# Nanobody mutations against archaeal ribosomal protein uL29

The target is uL29, an archaeal protein of the large ribosomal subunit. The site is a largely helical surface where glutamates and lysines surround a few hydrophobic side chains. All structures and outcomes here are computed predictions, and measured binding could differ.

Target sequence: MVLLRNSEIMEMSEKVMQEKLIEMRKELLTEYTKLSAGGVAENAGKLSEMKKTIARIKTIGGIKGYKING

Starting nanobody: QVQLVESGGGLVQAGGSLRLSCAASGRTFSLYAMGWFRQAPGKEREIVGAINDFNERTYYADSVRGRVTISRDYAQNTVYLQMNSLKPEDTAVYYCAAGTSRDRRGILSESGYDYWGQGTQVTVSS

Predicted complex (target, then binder):
């Protein structure tokens, strides 16, 4: 998964932010399912970066006045 | 893990139009830049155009500029290549590709793409 920079998130439209959130939440769920199968140490850094990216999108979307929490 | 399937190719008269589709399945369609490439017989594969993953900016080769448009449909997980005013030199196999590059040089290069479709033939008769 390629990390999104703040500058790239700042260029997103409301629609793109919503679509990115949808797909990242699907990925997050997939990683949680892998954790229940015993892969915790391998996926810890990926989970942390995914959560941070989701938070950044929500923060920047809020600043822009977007409605992206569905 | 991304699978790409092109469709919409065929035989078309010069001056005509075609819309190619690239259906993506598997993971994270919206996390990728999407590119369209083509390869004519006896030639190297070349960029036709691309759309990035964060601001939907599009890029087009000079040889097709003004005649093609790339768009995304997030609900159908599909990227389209609309081609108008087709010429016999547009005859090629057209490939859809997905990658993680975000800068202009990477998004216009084959090396910027990790996943490729099998291609769809477009033939433009004179």
């Amino acid at each position: 998964m390629v990390l999104l920079r703040n500058s790239e998130i700042m260029e997103m439209s409301e629609k793109v932010m919503q679509e990115k959130l949808i797909e990242m939440r699907k990925e997050l769920l997939t990683e949680y399912t892998k954790l229940s199968a015993g892969g915790v140490a391998e996926n810890a850094g990926k989970l942390s970066e995914m959560k941070k990216t989701i938070a950044r999108i929500k923060t920047i979307g809020g600043i822009k006045g977007y409605k992206i929490n569905g | 893990q991304v699978q790409l399937v092109e469709s919409g190719g065929g035989l078309v008269q010069a001056g005509g139009s075609l819309r190619l589709s690239c259906a993506a399945s598997g993971r994270t369609f919206s996390l990728y830049a999407m590119g369209w490439f083509r390869q004519a017989p006896g030639k190297e594969r070349e960029i036709v155009g691309a759309i990035n993953d964060f601001n939907e900016r599009t890029y087009y080769a000079d040889s097709v500029r003004g005649r093609v448009t790339i768009s995304r449909d997030y609900a159908q997980n599909t990227v389209y290549l609309q081609m108008n005013s087709l010429k016999p030199e547009d005859t090629a196999v057209y490939y859809c590709a997905a990658g993680t590059s975000r800068d202009r040089r990477g998004i216009l290069s084959e090396s910027g793409y990790d996943y490729w479709g099998q291609g769809t033939q477009v033939t433009v008769s004179s």

Numbering runs sequentially along each chain, without an antibody scheme. At the start, the binder's CDR1 lies by target Glu19 and Lys20, CDR2 covers the stretch from Glu8 to Lys20, and CDR3 reaches the target's N-terminus. Every mutation is in the binder. Each mutant is compared with the parent sequence, the best design so far, and its mutations are kept only if it ranks better.

## 1. F54H/R102W

Binder Phe54 in CDR2 rests against target Glu8, Glu11 and Met12. Arg102 in CDR3 forms a salt bridge with target Glu8, hydrogen-bonds to the Leu3 backbone and packs against Leu4. The mutant ranks worse and cannot be placed reliably. Losing the positive charge or making position 54 more polar could be responsible.

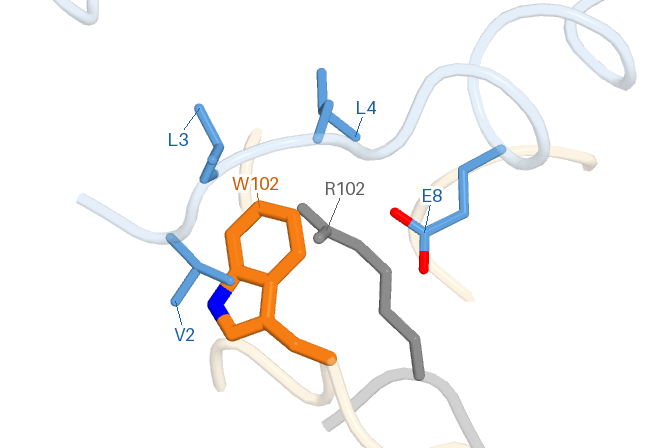
R102W overlaid on the parent pose near Leu3, Leu4 and Glu8, with the old side chain gray, the new one orange and target residues blue. Dashes in these pictures mark polar contacts in a single prediction; some don't hold up in repeat predictions, and the text doesn't count them.

## 2. S30G/F54Y/T100S

In the binder, Ser30 touches target Glu19 and makes a backbone hydrogen bond to Lys20, Phe54 covers Met12, and Thr100 meets Val2. Predicted affinity is about unchanged, so the parent stays. Gly30 loses the Glu19 contact but keeps the hydrogen bond, which needs no side chain. Tyr54 and Ser100 retain their predecessors' partners.

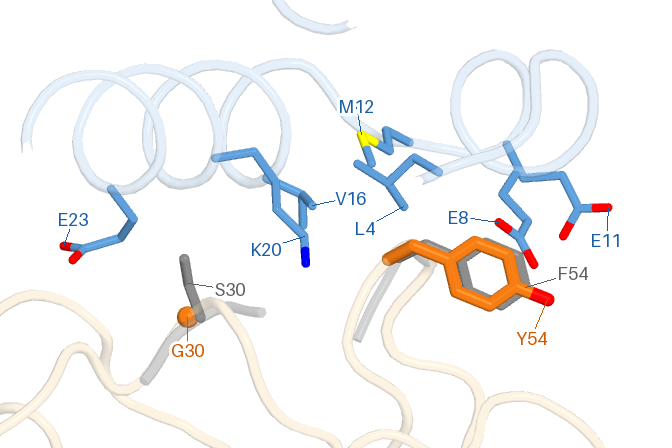
F54Y and S30G with target Glu8, Glu11, Met12 and Lys20.

## 3. R27K/R102N

Binder Arg27 in CDR1 only grazes target Glu27, whereas Arg102 pairs with Glu8. The calculation disfavors this mutant and finds no dependable pose. Lysine preserves a charge and asparagine does not, making position 102 the likelier cause.

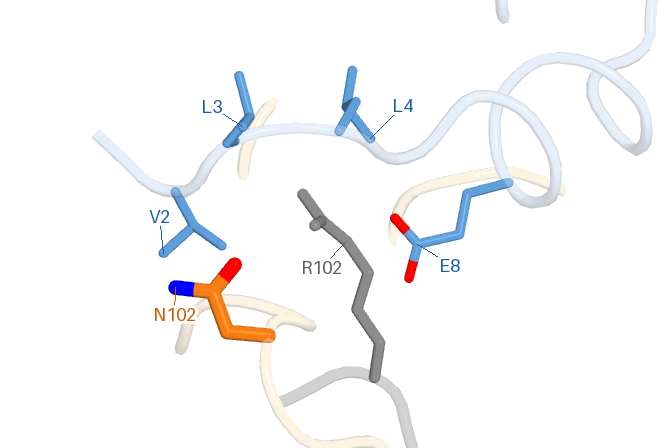
R102N overlaid on the parent pose beside target Leu3, Leu4 and Glu8.

## 4. R27S/S30Y/R102Y

These mutations replace the binder residues facing target Glu27, Glu19 and Glu8, respectively. By the model, the mutant is less likely to bind, and its placement is uncertain. Tyr102 cannot form a salt bridge, though the CDR1 mutations may also contribute.

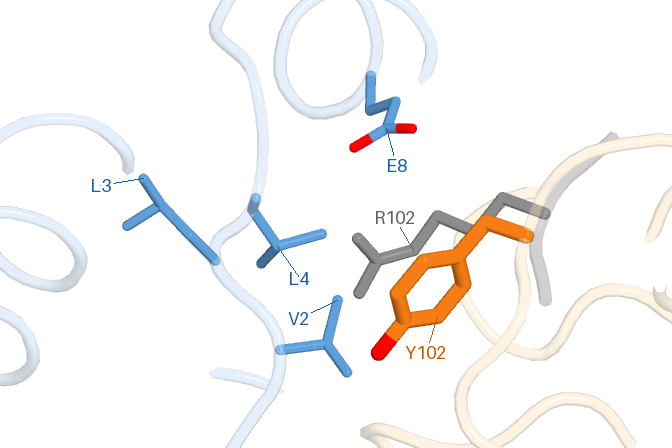
R102Y overlaid on the parent pose beside target Val2, Leu3, Leu4 and Glu8.

## 5. F29H/L31D

In CDR1, Phe29 has no steady partner and Leu31 brushes target Lys20 and Met24. Predicted affinity decreases, with no clear pose. Such sparse contacts explain little, although two more polar side chains might unsettle the loop.

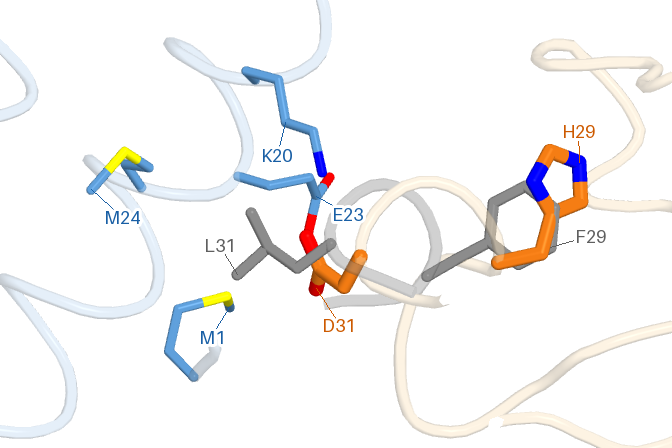
L31D and F29H with target Lys20, Glu23 and Met24.

## 6. R27F/D53N/F54R

Binder Arg27 skims target Glu27, Asp53 makes a salt bridge and a backbone hydrogen bond with Lys20, and Phe54 lies on Met12. This combination ranks worse and yields no trustworthy complex. A charged arginine may suit the methionine surface poorly, but the three effects cannot be separated.

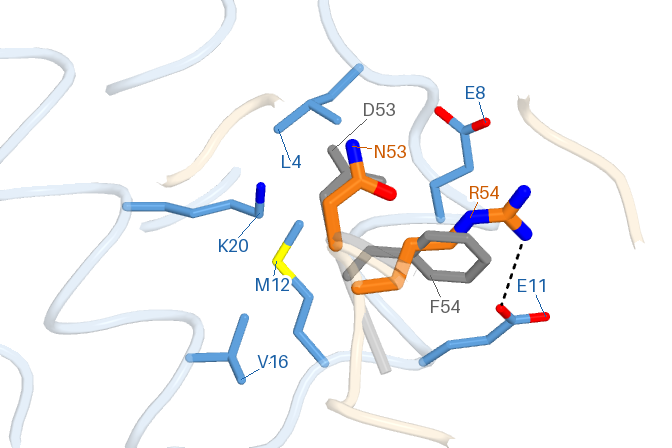
F54R and D53N with target Glu8, Met12 and Lys20.

## 7. L31M/R102N

Binder Leu31 lightly touches target Lys20 and Met24, while Arg102 engages Leu3, Leu4 and Glu8. The mutant is disfavored by the calculation, its position unresolved. As methionine is a mild substitute for leucine, suspicion again falls on the lost charge.

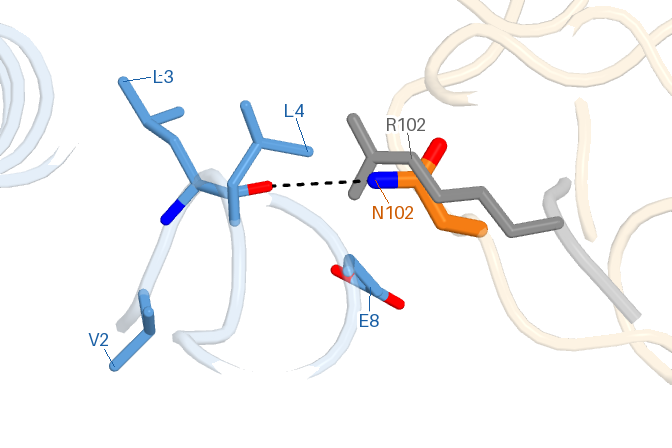
R102N near target Leu3, Leu4 and Glu8.

## 8. N52R/E56G/R105S

Binder Glu56 in CDR2 leans on target Val16, while Asn52 and Arg105 have no lasting target contact. The model rates binding as less likely and settles on no pose. Lost Val16 packing is one possible cause among several.

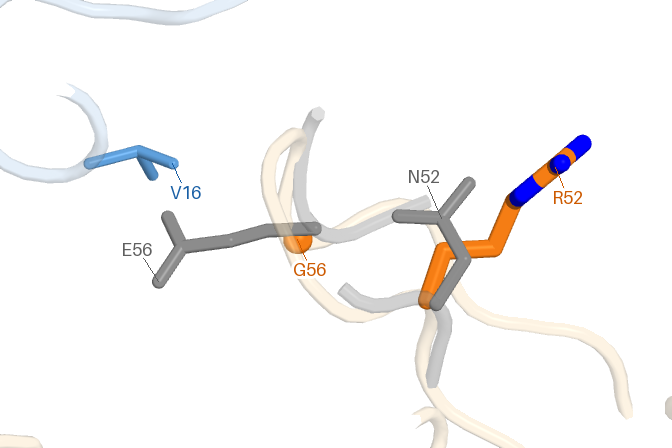
N52R and E56G overlaid on the parent pose near target Val16.

## 9. N52R

Here binder Asn52, which has no steady target partner, changes alone. Predicted affinity decreases and the docking is unreliable. The contacts offer no explanation, but a long arginine might crowd or reshape CDR2.

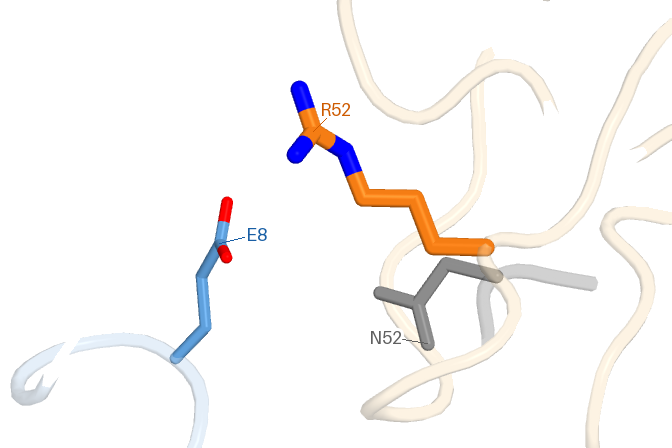
N52R with target Glu8.

## 10. L31R/F54M

Binder Leu31 sits at the edge of target Lys20 and Met24, and Phe54 contacts Glu8, Glu11 and Met12. The pair ranks worse, without a credible pose. Arg31 could be repelled by Lys20, or flexible Met54 could pack less firmly.

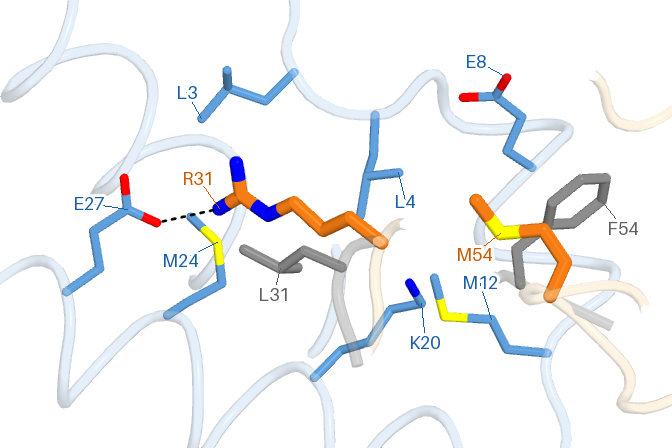
F54M and L31R with target Glu8, Met12, Lys20 and Met24.

## 11. E56G

This single mutation removes the binder side chain lying against target Val16. The calculation disfavors it and leaves the complex poorly defined. Glutamate's carbon stem probably supplies useful packing, and glycine may also loosen the loop.

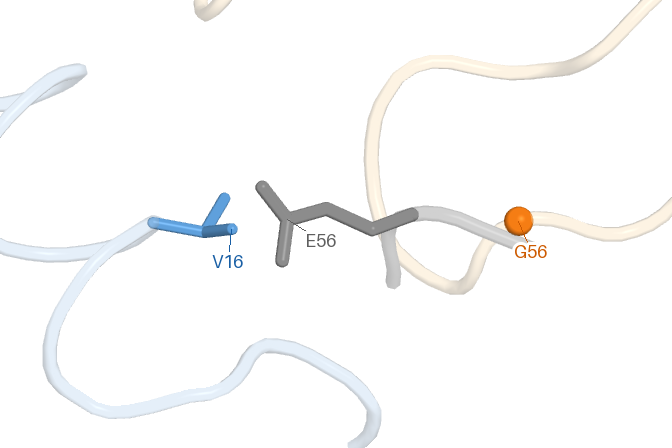
E56G beside target Val16.

## 12. T28R/Y32F/F54I

Binder Thr28 grazes target Glu23, Tyr32 has no stable contact, and Phe54 covers Glu8, Glu11 and Met12. Predicted affinity increases, and this mutant becomes the parent sequence.

Arg28 forms a salt bridge with target Glu19 and packs against Glu23. Ile54 keeps Glu8 and Met12, while Phe32 still lacks a steady partner. Binder Arg27 now pairs with target Glu23, and Ser30 and Glu56 hydrogen-bond to Glu19 and Ser13, respectively. Arg102 loses its Leu3 and Leu4 contacts. Added positive charge facing the acidic helix plausibly helps, though no mutation is isolated.

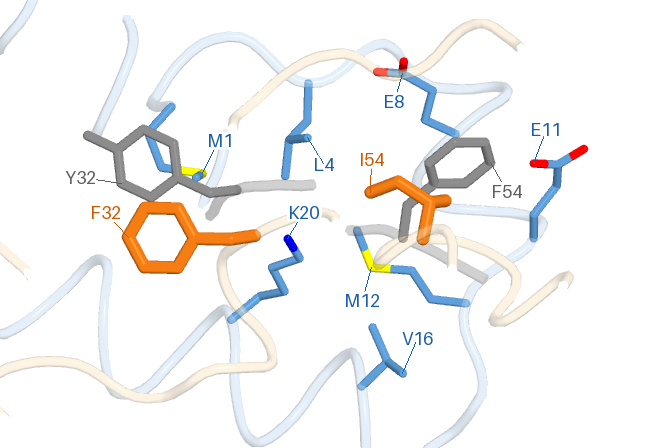
F54I and Y32F with target Leu4, Glu8, Met12 and Lys20.

## 13. R28K/R102N

Binder Arg28 pairs with target Glu19 and touches Glu23, while Arg102 now lies near the like-charged Lys20. The mutant ranks far worse and has no reliable placement. Removing that possible repulsion does not rescue it, and the contacts do not show which mutation costs more.

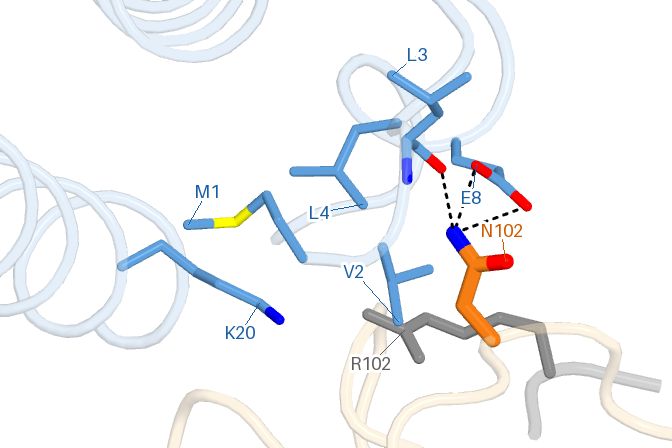
R102N with target Leu3, Glu8 and Lys20.

## 14. R27P/F32M/N55T

Binder Arg27 has a salt bridge to target Glu23, Phe32 has no steady contact, and Asn55 hydrogen-bonds to Glu11. Binding is less likely, by the model. Pro27 only skims target Glu23 and Glu27, Met32 brushes Lys20, and Thr55 scarcely reaches Glu11. Arg28 trades its Glu19 salt bridge for one with Glu27, and the Ser30 and Glu56 hydrogen bonds to Glu19 and Ser13 disappear. The lost polar contacts probably outweigh the gains.

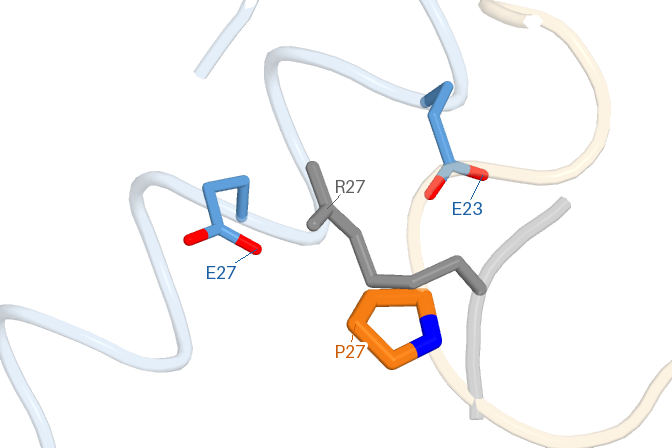
R27P with target Glu23 and Glu27, the old binder overlaid on the new pose.

## 15. D53L

Binder Asp53 forms a salt bridge with target Lys20. The calculation favors the leucine, which is carried into the parent sequence.

Leu53 makes only slight contact with target Val16, but the whole pose shifts. Binder Arg27 leaves Glu23 for salt bridges with target Glu27 and Glu31, close to the like-charged Lys34. Arg28 and Ser30 lose their bonds to Glu19. The benefit seems to come from reseating the binder, so an existing salt bridge is not always worth preserving.

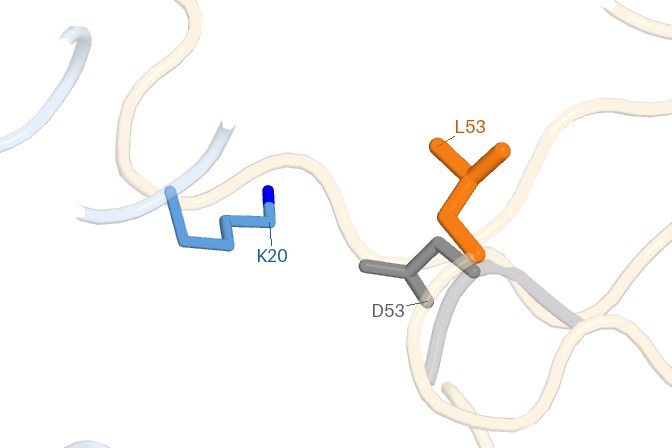
D53L beside target Lys20.

## 16. F29L/L53R/R102E

In this parent, binder Phe29 nestles among target Leu3, Glu23, Met24, Glu27 and Lys46. Leu53 grazes Val16, and Arg102 bonds to Glu8 and the Leu3 backbone. Predicted affinity decreases sharply, and no convincing pose remains. Glu102 would face another acid, Leu29 would fill less space, and Arg53 would bring positive charge near target Lys20. Any of these could contribute.

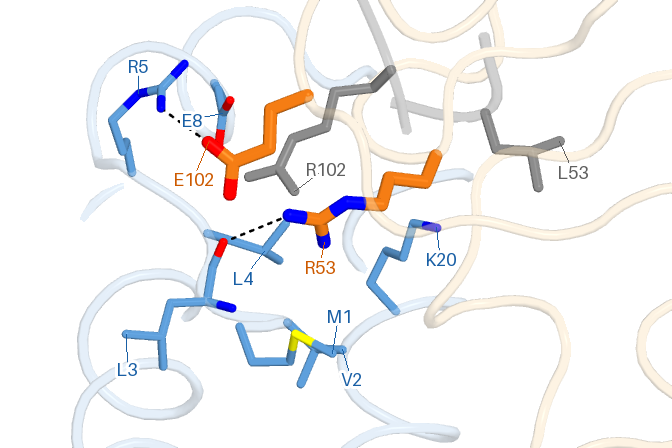
R102E and L53R with target Leu3, Arg5, Glu8 and Lys20.

## 17. F29Y/R102K

Binder Phe29 occupies the patch around target Met24 and Lys46. Arg102 engages Glu8 and Leu3 but sits close to Arg5. This mutant ranks better and becomes the parent sequence.

Tyr29 keeps the ring's packing and adds a hydrogen bond to target Lys46, presumably through its hydroxyl. Lys102 retains the Glu8 salt bridge and the Leu3 backbone bond without the close approach to Arg5. Binder Glu56 loses its hydrogen bond to Ser13. Either mutation could account for the gain, since each refines an existing interaction.

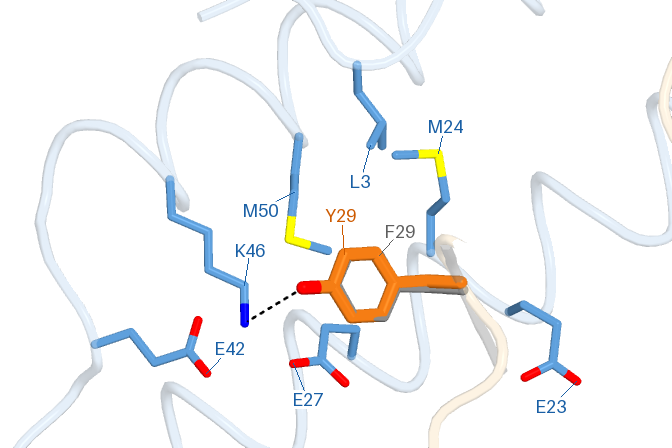
F29Y among target Leu3, Glu23, Met24, Glu27 and Lys46.

## 18. R28K/E56Y

Binder Arg28 now pairs with target Glu23 and makes a backbone hydrogen bond to Lys20, while Glu56 rests on Val16. The mutant is strongly disfavored by the calculation and cannot be docked with confidence. R28K features in both this large drop and that of mutant 13, hinting that arginine's reach matters, but it is never tested alone.

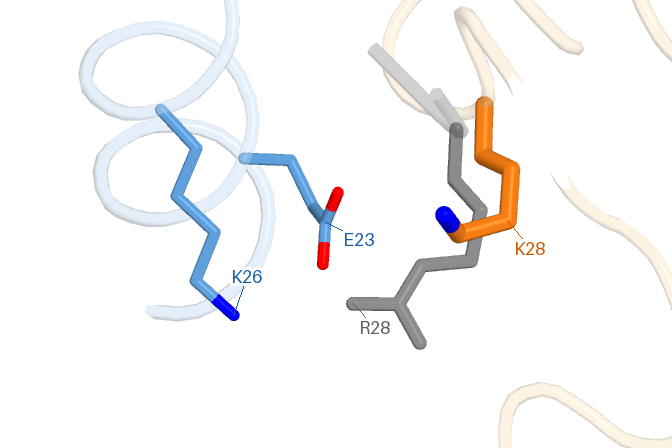
R28K with target Glu23 and Lys26.

## 19. L31A/L53V/E56K

Binder Leu31 hydrogen-bonds through the backbone to target Lys20, Leu53 grazes Val16, and Glu56 packs against it. By the model, this mutant is much less likely to bind, with no settled pose. Lys56 reverses a charge near target Lys15 and Lys20, and the two shorter side chains may leave gaps.

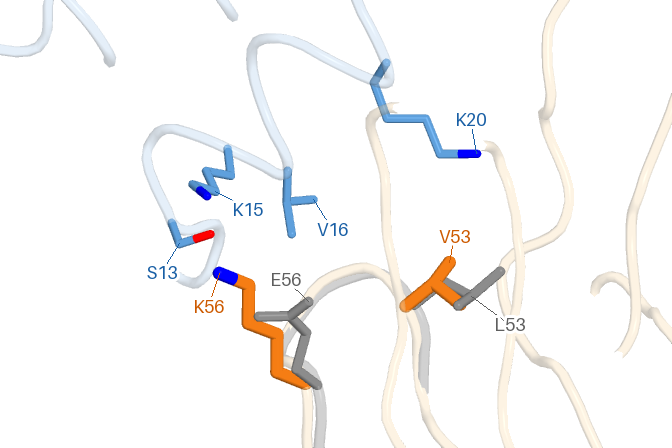
E56K and L53V overlaid on the parent pose near target Lys15, Val16 and Lys20.

## What the target wants from a binder

The best design is mutant 17, which carries T28R/F29Y/Y32F/D53L/F54I/R102K. It ranks far better than the start, although its predicted interface is only moderately confident.

Final nanobody: QVQLVESGGGLVQAGGSLRLSCAASGRRYSLFAMGWFRQAPGKEREIVGAINLINERTYYADSVRGRVTISRDYAQNTVYLQMNSLKPEDTAVYYCAAGTSKDRRGILSESGYDYWGQGTQVTVSS

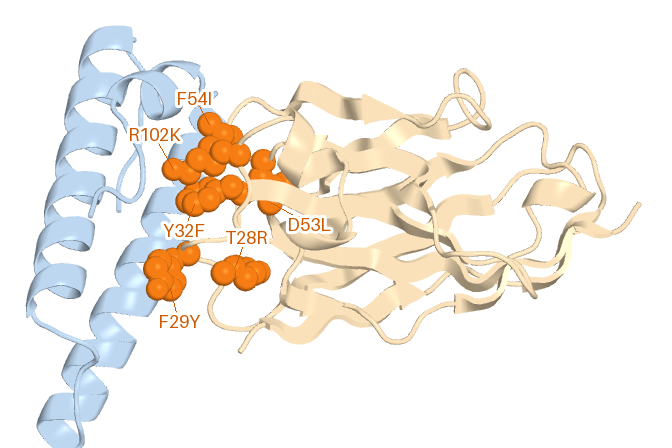
The final complex, with the target pale blue, the binder pale orange and side chains that differ from the start as orange spheres.

The predictions favor positive side chains facing the target's glutamates. Binder Arg27 pairs with target Glu27 and Glu31, Arg28 with Glu23, framework Arg72 with Glu19, and Lys102 with Glu8. Placement matters, since target lysines lie close by and arginine at binder position 52 is disfavored.

Between these charges, the model favors hydrophobic packing. Binder Tyr29 sets its ring against target Leu3 and Met24 while hydrogen-bonding to Lys46, Phe32 covers Leu3, Leu4 and Lys20, and Ile54 meets Leu4 and Met12. Leucine is preferred to aspartate at binder position 53, apparently through its effect on the pose.

The predictions also favor keeping binder Glu56 against target Val16, where glycine alone lowers the ranking. They argue against neutral or acidic residues at binder position 102, lysine at 28 and replacing Leu31, though that evidence comes only from combined mutations.